# Mutating a nanobody against the chaperone modulator CbpM

The surface that this nanobody covered on CbpM, a chaperone modulator from Alcaligenaceae, centred on a helix carrying both hydrophobic and polar side chains, with a neighbouring loop rich in charge.

Target sequence (possibly one domain of the protein): MKSMTVYSAVSVDDHAPVSVHELARLCDQQLEWVITLVHEGVLNLDLQGEPDKWVFESHYVGRARQVSRLQRDFDVNLEAAALMTDLMEEIRALRAQLGR

Starting nanobody: QVQLQESGGGLVQAGGSLRLSCAASGQTSSIRIMGWFRQAPGKEREFVALIFLSDGKTYYADSVQGRFTISRDNAETTVYLQMNSLKPEDTAVYYCAANNPRRGFDGEGFQYWGQGTQVTVSS

In silico complex, binder last:
């Protein structure tokens, strides 16, 4: 049996959007953390309306997970974790341009 | 150190209204976010409403959108939950919560919780 049956629609970099609840679960965080993430502009999104109806494209999942991981690993606030994530993404992009 | 005290819960018939209050005391000047959560018997605690104190922006769960309104007293660190068109499904213990942003916007969830107030909606 191939192991394809064990991963969820959000466990790989695919095109399926995720709900606010799924994003919270994937980040090991509560729903209100995701609401705060959106309100403070950490994902560069300005979502309106009911959070239960929000959906997130898959590339935001990786960013949110990184922010959550940094908050826990370094015991820093959301702003610091977001800045660290921005810097790490920029470094990765520059390295890709250089082939390193 | 922040303490939260809820009030306004009680028994109400379906279709009725209640207004919950949550007064924050202690080192309240650093509170940035307040909200309401609820827990029905045998269920997980669930989000109801949030208000960000900096700009007054509000967010609601789908199950209460259009029926509940979170608001704040402009002069005090007190938030309210106006609950209209109540349904038996709204029966729960309602908890007030606040985030102390001593470290900015801490994503580890809410740091301060009240003891809860019972809301019972009879049919």
């Amino acid at each position: 049996m191939k192991s394809m049956t064990v991963y969820s629609a959000v466990s790989v970099d695919d095109h399926a959007p995720v709900s606010v609840h799924e994003l919270a679960r994937l980040c090991d965080q509560q729903l209100e953390w995701v609401i705060t993430l959106v309100h403070e502009g950490v994902l560069n999104l300005d979502l309106q309306g009911e959070p239960d109806k929000w959906v997130f494209e898959s590339h935001y999942v990786g960013r949110a997970r990184q922010v959550s991981r940094l908050q826990r690993d370094f015991d820093v606030n959301l702003e610091a974790a977001a800045l660290m994530t921005d810097l790490m993404e920029e470094i990765r992009a520059l390295r890709a341009q250089l082939g390193r | 150190q922040v303490q939260l005290q809820e009030s306004g819960g009680g028994l109400v018939q379906a279709g009725g209204s209640l207004r919950l209050s949550c007064a924050a005391s202690g080192q309240t000047s650093s509170i940035r976010i307040m909200g309401w959560f609820r827990q029905a018997p045998g269920k997980e605690r669930e989000f109801v409403a949030l208000i960000f104190l900096s700009d007054g922006k509000t967010y609601y769960a789908d199950s209460v959108q259009g029926r509940f309104t979170i608001s704040r007293d402009n002069a005090e660190t007190t938030v309210y939950l106006q609950m209209n068109s109540l349904k038996p499904e709204d029966t729960a213990v309602y908890y007030c919560a606040a985030n102390n942003p001593r470290r900015g916007f801490d994503g580890e969830g809410f740091q301060y919780w009240g003891q809860g107030t019972q809301v019972t909606v009879s049919s």

Residues are numbered sequentially along each chain, with no antibody scheme. All structures and binding outcomes here were estimated by computation, and none was measured.

At the start, the binder's CDR2 and framework Phe47 covered target Ile35, with CDR2 also reaching target His39. Framework Asp62 formed a salt bridge with target Lys53. Each trial mutated the incumbent, the best design so far, and was compared with it. Mutated residues are always the binder's.

## Trial 1: Leu50→Tyr/Gly107→Glu

Leu50 in CDR2 rested against target Glu32 and Ile35, while Gly107 in CDR3 grazed target Gln29. The pair was predicted to be severely damaging, and no reliable complex emerged. Tyrosine may have been too bulky against the helix, and glutamate added charge near an acidic surface.

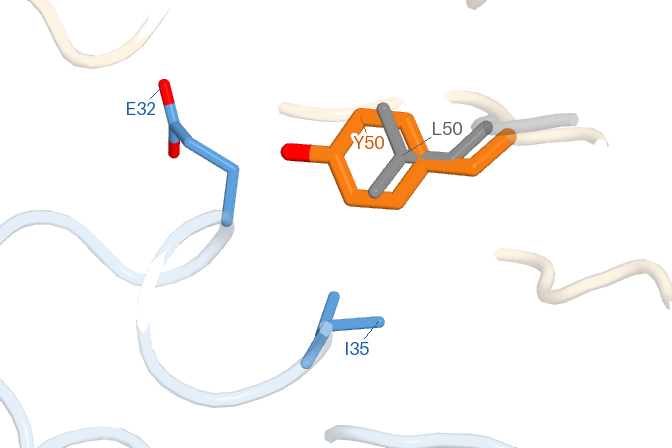
Leu50→Tyr beside target Glu32 and Ile35, with the old side chain gray, the new one orange and target residues blue. Here and below, any dashes link polar atoms that lie close in one sampled model; some don't hold up in repeat predictions, and the text doesn't count them.

## Trial 2: Asp55→His/Arg103→Gln/Gly104→Asn

Asp55 hydrogen-bonded to target His39, Arg103 had no steady partner, and Gly104 brushed target Asn77. These mutations were predicted to be highly damaging, leaving the binder's placement uncertain. Losing a carboxylate well suited to accepting a hydrogen bond from histidine was one plausible cause.

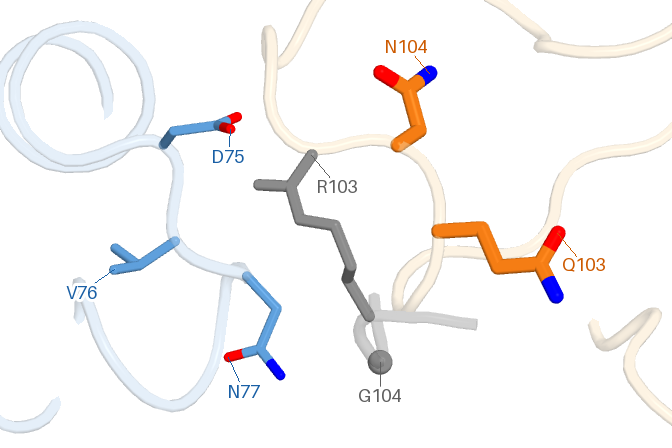
Arg103→Gln/Gly104→Asn laid onto the earlier pose, near target Asp75, Val76 and Asn77.

## Trial 3: Arg102→Tyr/Gly104→Val/Glu108→Asp

Of these CDR3 residues, only Gly104 met the target with any regularity, lightly touching Asn77. The combination was predicted to be strongly advantageous and became the incumbent.

The pose shifted. Tyr102 lay against target Thr36, Glu40 and Leu78, hydrogen-bonded to Glu40, and made backbone hydrogen bonds with Gln71 and Leu78. Val104 settled against target Gln29, and Asp108 skimmed target Gln30. Binder Pro101 gained contact with target Thr36 as binder Phe105 lost it. Tyrosine, offering both a ring and a hydroxyl, probably suited this mixed surface, although its contribution was not isolated.

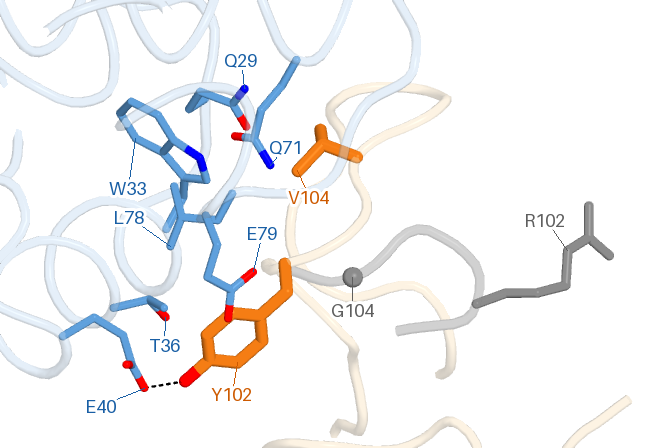
Arg102→Tyr/Gly104→Val, with the old binder laid onto the new pose, among target Gln29, Thr36, Glu40, Gln71 and Leu78.

## Trial 4: Phe52→Ile/Asp106→Val/Gly109→Tyr

Phe52 spanned target Ile35, Thr36 and His39. Asp106 only grazed target Arg72, and Gly109 grazed target Gln30 and Glu32. The prediction was severely damaging, with no dependable binding mode. Isoleucine may not have covered the helix as a flat ring did, and tyrosine could have crowded the space at 109.

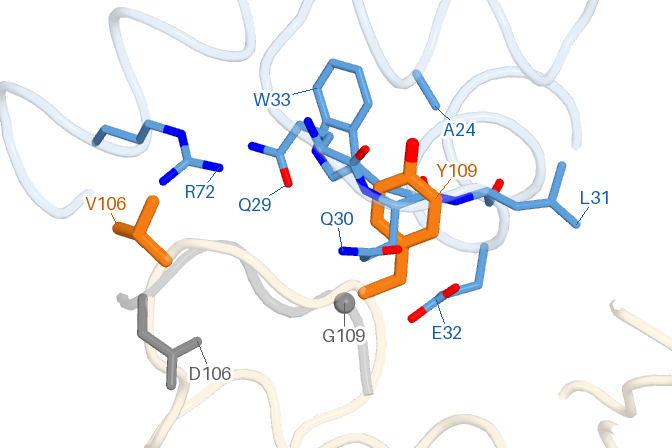
Gly109→Tyr/Asp106→Val laid onto the earlier pose, near target Gln30, Glu32 and Arg72.

## Trial 5: Asp55→Glu/Tyr59→Asp/Asn99→Leu

Asp55 bonded to target His39, Tyr59 lay across target Ile35, His39, Pro51 and Trp54, and Asn99 brushed target Glu32. Together the mutations were predicted to be very damaging, and the complex could not be placed reliably. Aspartate at 59 would have replaced a broad ring with a small charge on a largely hydrophobic patch, a likely liability.

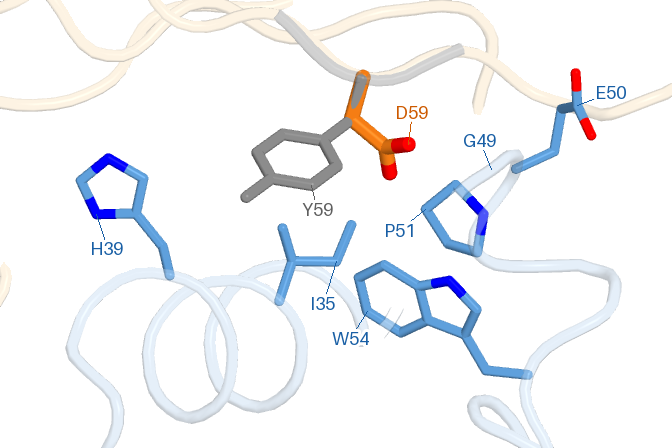
Tyr59→Asp laid onto the earlier pose, facing target Ile35, His39, Pro51 and Trp54.

## Trial 6: Leu50→Pro/Phe52→Val/Asp55→Glu

In CDR2, Leu50 and Phe52 shared target Ile35, Phe52 also reached Thr36 and His39, and Asp55 bonded to His39. This set was predicted to be heavily damaging and gave no trustworthy pose. Proline could have distorted the strand, valine offered less surface, and glutamate's extra length may have misplaced the carboxylate.

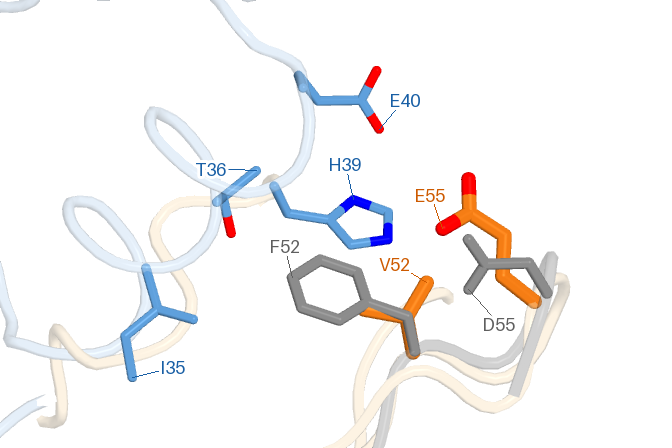
Phe52→Val/Asp55→Glu laid onto the earlier pose, beside target Ile35, Thr36, His39 and Glu40.

## Trial 7: Leu50→Pro/Ser54→Arg/Phe105→His

Leu50 contacted target Ile35, Ser54 lightly met target His39, and Phe105 leaned on target Asp75. Predicted to be severely damaging, the variant had no well-defined docking position. Proline was again a suspect, since it removes a backbone hydrogen-bond donor along with leucine's reach.

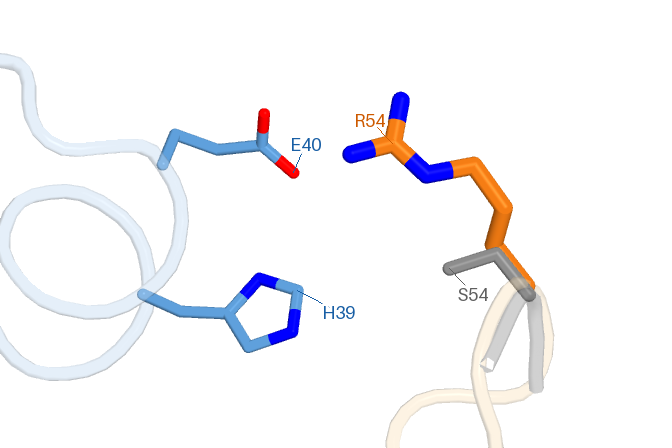
Ser54→Arg laid onto the earlier pose, near target His39 and Glu40.

## Trial 8: Ser54→Gln/Pro101→Gln/Gly107→Asn

Pro101 sat against target Trp33 and Thr36, Ser54 grazed target His39, and Gly107 had no steady contact. The change was predicted to be damaging.

Gln101 only skimmed target Asn77 and Leu78, Gln54 found no partner, and Asn107 brushed target Gln30. Binder Phe52 lost target Ile35, though binder Phe37 gained target Glu32. Proline's rigid ring may have both fitted the helix and held CDR3 in shape.

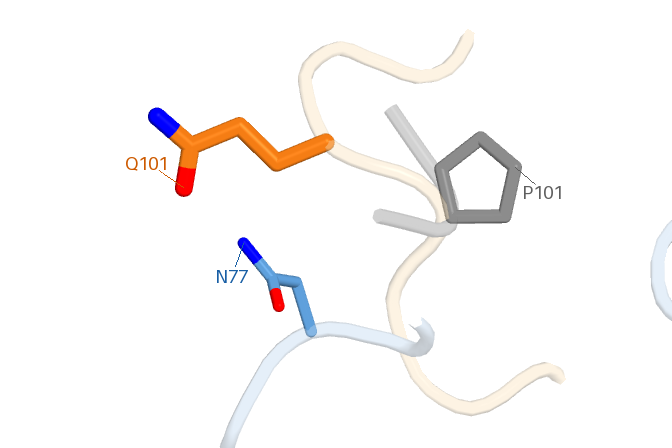
Pro101→Gln, with the old binder laid onto the new pose, near target Asn77.

## Trial 9: Tyr102→Arg/Arg103→Ser/Val104→Gly

Tyr102 engaged target Thr36, Glu40, Gln71 and Leu78, Arg103 grazed target Gln71, and Val104 rested on target Gln29. This partial return to the starting sequence was predicted to be strongly damaging.

Arg102 made a salt bridge with target Glu79 and a backbone hydrogen bond to target Asn77, which Ser103 and Gly104 merely brushed. Binder Phe105 gained target Trp33. These contacts apparently could not replace the close fit of tyrosine and valine.

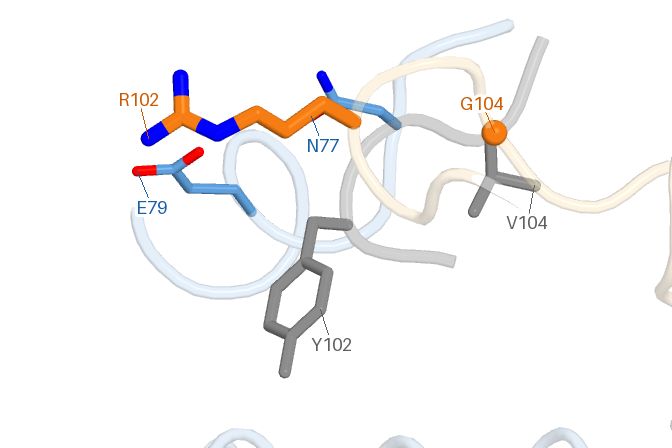
Tyr102→Arg/Val104→Gly, with the old binder laid onto the new pose, near target Asn77 and Glu79.

## Trial 10: Ile33→Thr/Phe105→Arg

Ile33 in CDR1 touched target Glu32, and Phe105 lay against target Asp75. The pair was predicted to be advantageous and was carried forward as the incumbent.

Thr33 had no steady contact, while Arg105 stayed against target Asp75. Binder Asn99 and Gln111 gained hydrogen bonds to target Gln30, and binder Tyr60 gained contact with target Glu50. Arginine plausibly suited an acidic neighbour better, though no salt bridge appeared, and removing isoleucine from beside a glutamate may also have helped.

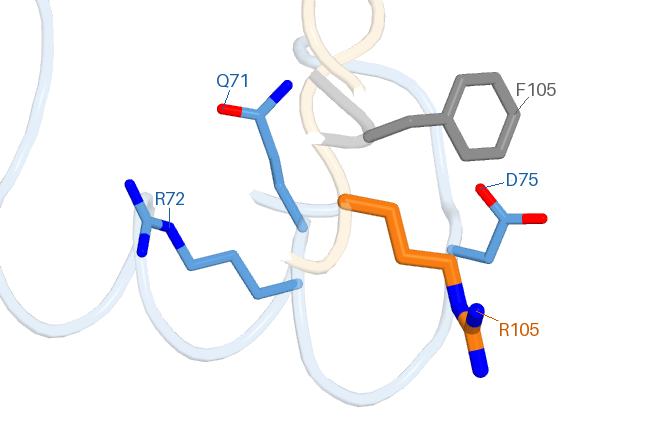
Phe105→Arg beside target Gln71, Arg72 and Asp75.

## Trial 11: Leu50→Ile/Tyr102→Met/Asp106→Asn

Leu50 contacted target Glu32 and Ile35, Tyr102 held its site around target Glu40 and Leu78, and Asp106 grazed target Arg72. The trio was predicted to be damaging.

The pose moved, and Ile50 kept only faint contact with the helix. Met102 lay against target Glu40, Val42, Leu78 and Glu79 with backbone hydrogen bonds, but lacked tyrosine's bond to Glu40. Asn106 bonded to target Gln29, and binder Arg103 formed a salt bridge with target Glu79. Binder Tyr60 and Asp62 lost backbone bonds to target Glu50 and Asp52, so the new contacts seemingly came at the expense of the framework's hold.

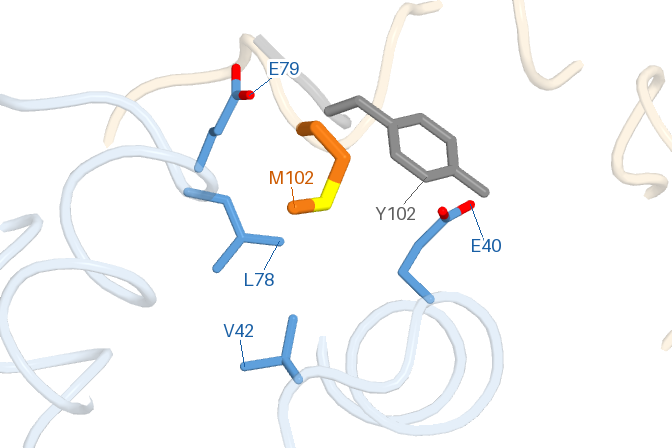
Tyr102→Met, with the old binder laid onto the new pose, among target Glu40, Val42, Leu78 and Glu79.

## Trial 12: Leu50→Ile/Phe52→Leu

Leu50 and Phe52 together covered target Glu32, Ile35, Thr36 and His39. These chemically conservative swaps were predicted to be severely damaging, and no credible pose remained. Both positions stayed hydrophobic, which suggested that shape mattered here as well.

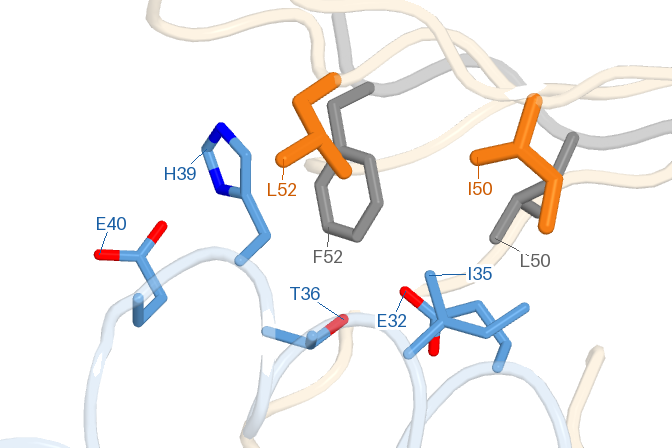
Phe52→Leu/Leu50→Ile facing target Glu32, Ile35, Thr36, His39 and Glu40.

## Trial 13: Thr33→Ser/Phe52→Ile

Thr33 had no steady partner, whereas Phe52 lay over target Ile35, Thr36 and His39. The pair was predicted to be highly damaging, with the docking left unresolved. Because the change at 33 was small and involved no steady contact, losing the aromatic ring was the likelier cause.

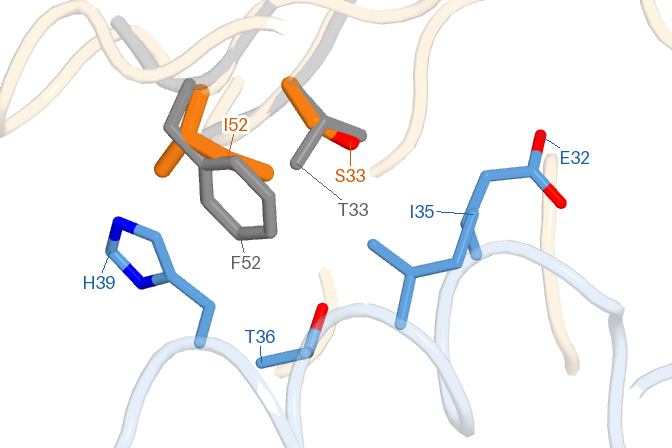
Phe52→Ile/Thr33→Ser laid onto the earlier pose, beside target Glu32, Ile35, Thr36 and His39.

## Trial 14: Tyr59→Ile/Arg103→Thr/Val104→Leu

Tyr59 covered target Ile35, His39, Pro51 and Trp54. Arg103 bonded to the backbone of target Asp75 and lay against Asn77, while Val104 met target Gln29 and Gln71. The result was predicted to be very damaging, and no convincing complex formed. Isoleucine probably lacked tyrosine's breadth, and threonine lacked arginine's reach.

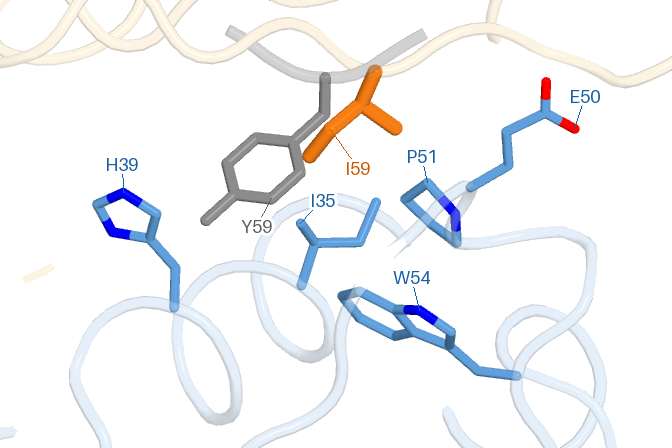
Tyr59→Ile facing target Ile35, His39, Glu50, Pro51 and Trp54.

## Trial 15: Pro101→His/Val104→Thr/Asp106→Tyr

Pro101 rested on target Trp33 and Thr36, Val104 on target Gln29 and Gln71, and Asp106 brushed target Arg72. The mutations were predicted to be strongly damaging.

His101 only grazed target Asn77 and Leu78, Thr104 skimmed target Gln71, and Tyr106 had no steady contact. Binder Tyr60 and Asn99 lost their bonds to target Glu50 and Gln30. As in trial 8, position 101 left the helix, consistent with proline seating the loop there.

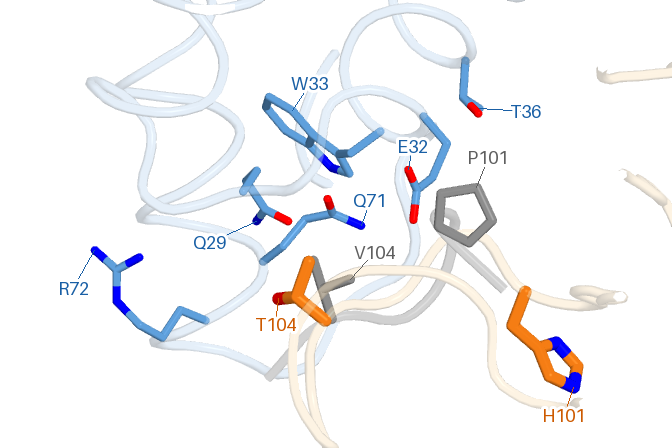
Val104→Thr/Pro101→His near target Gln29, Trp33, Thr36 and Gln71.

## Trial 16: Asn99→His/Tyr102→Arg

Asn99 hydrogen-bonded to target Gln30, and Tyr102 bridged target Thr36, Glu40, Gln71 and Leu78. Replacing both was predicted to be severely damaging.

Neither new residue held a steady contact. Binder Arg103 also lost target Asn77, and binder Tyr60 lost target Glu50. Arginine again did not occupy tyrosine's site, suggesting that a charge opposite to Glu40's was not enough.

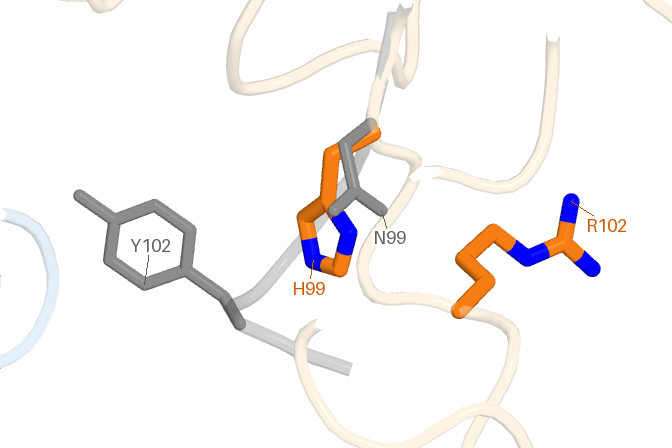
Tyr102→Arg/Asn99→His, with the old binder laid onto the new pose and no target residue close enough to draw.

## Trial 17: Arg103→Ser/Arg105→Ile

Arg103 bonded to the backbone of target Asp75 and touched Asn77, while Arg105 lay against Asp75. This pair was predicted to be heavily damaging.

The pose shifted, with Ser103 just reaching target Asn77 and Ile105 still against target Asp75. Binder Tyr102 lost target Thr36, and binder Asn99 lost its bond to target Gln30. Removing both positive charges beside an acidic loop may have unsettled CDR3.

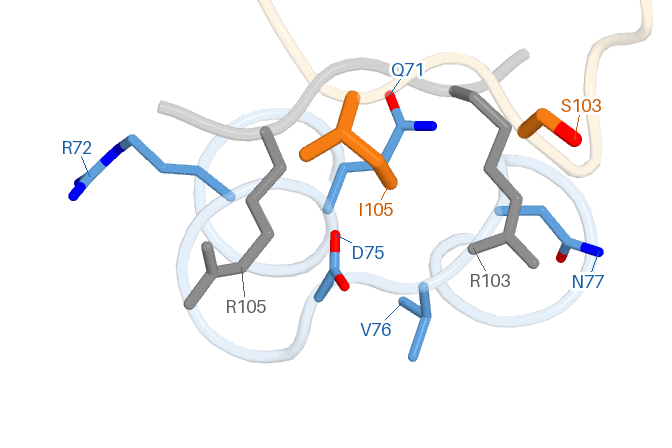
Arg105→Ile/Arg103→Ser beside target Gln71, Arg72, Asp75, Val76 and Asn77.

## The final design

The best design came from trial 10 and carried Ile33→Thr/Arg102→Tyr/Gly104→Val/Phe105→Arg/Glu108→Asp. It was predicted to be strongly advantageous relative to the start, with a confidently modelled interface.

Final sequence: QVQLQESGGGLVQAGGSLRLSCAASGQTSSIRTMGWFRQAPGKEREFVALIFLSDGKTYYADSVQGRFTISRDNAETTVYLQMNSLKPEDTAVYYCAANNPYRVRDGDGFQYWGQGTQVTVSS

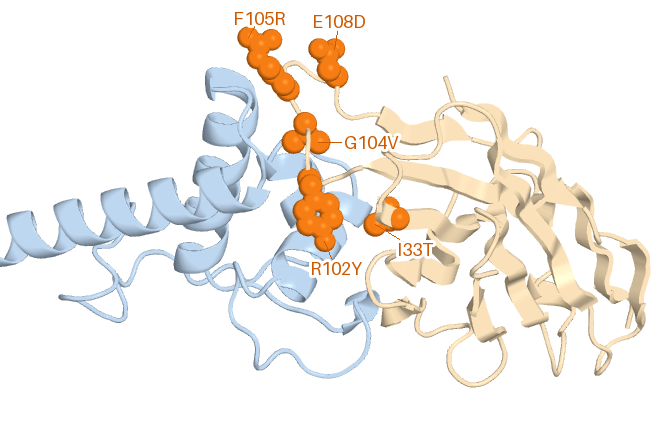
The whole final complex, with the target pale blue, the binder pale orange and side chains that differ from the start as orange spheres.

## What CbpM wants from a binder

The predictions favored broad, well-fitted coverage of the target helix around Ile35, Thr36 and His39. On the binder, that meant leucine at 50, aromatic rings at 52 and 59, and a short carboxylate at 55 for target His39. The unchanged framework added Phe47 against target Leu31 and Ile35, and Tyr60, Asp62 and Gln65 along the target's Glu50 to Lys53 stretch.

In CDR3, they favored proline at 101 against target Trp33, tyrosine at 102 between target Glu40 and Leu78, and valine at 104 by target Gln29 and Gln71. Arginines at 103 and 105 suited the loop around target Asp75, while the amides of binder Asn99 and Gln111 bonded to target Gln30.

They disfavored aliphatic replacements for the CDR2 rings, reshaping binder position 50, replacing Pro101 or Tyr102, and shortening Arg103. Since every trial combined mutations, these preferences remained inferences, best supported where several variants agreed, as at binder positions 52 and 102.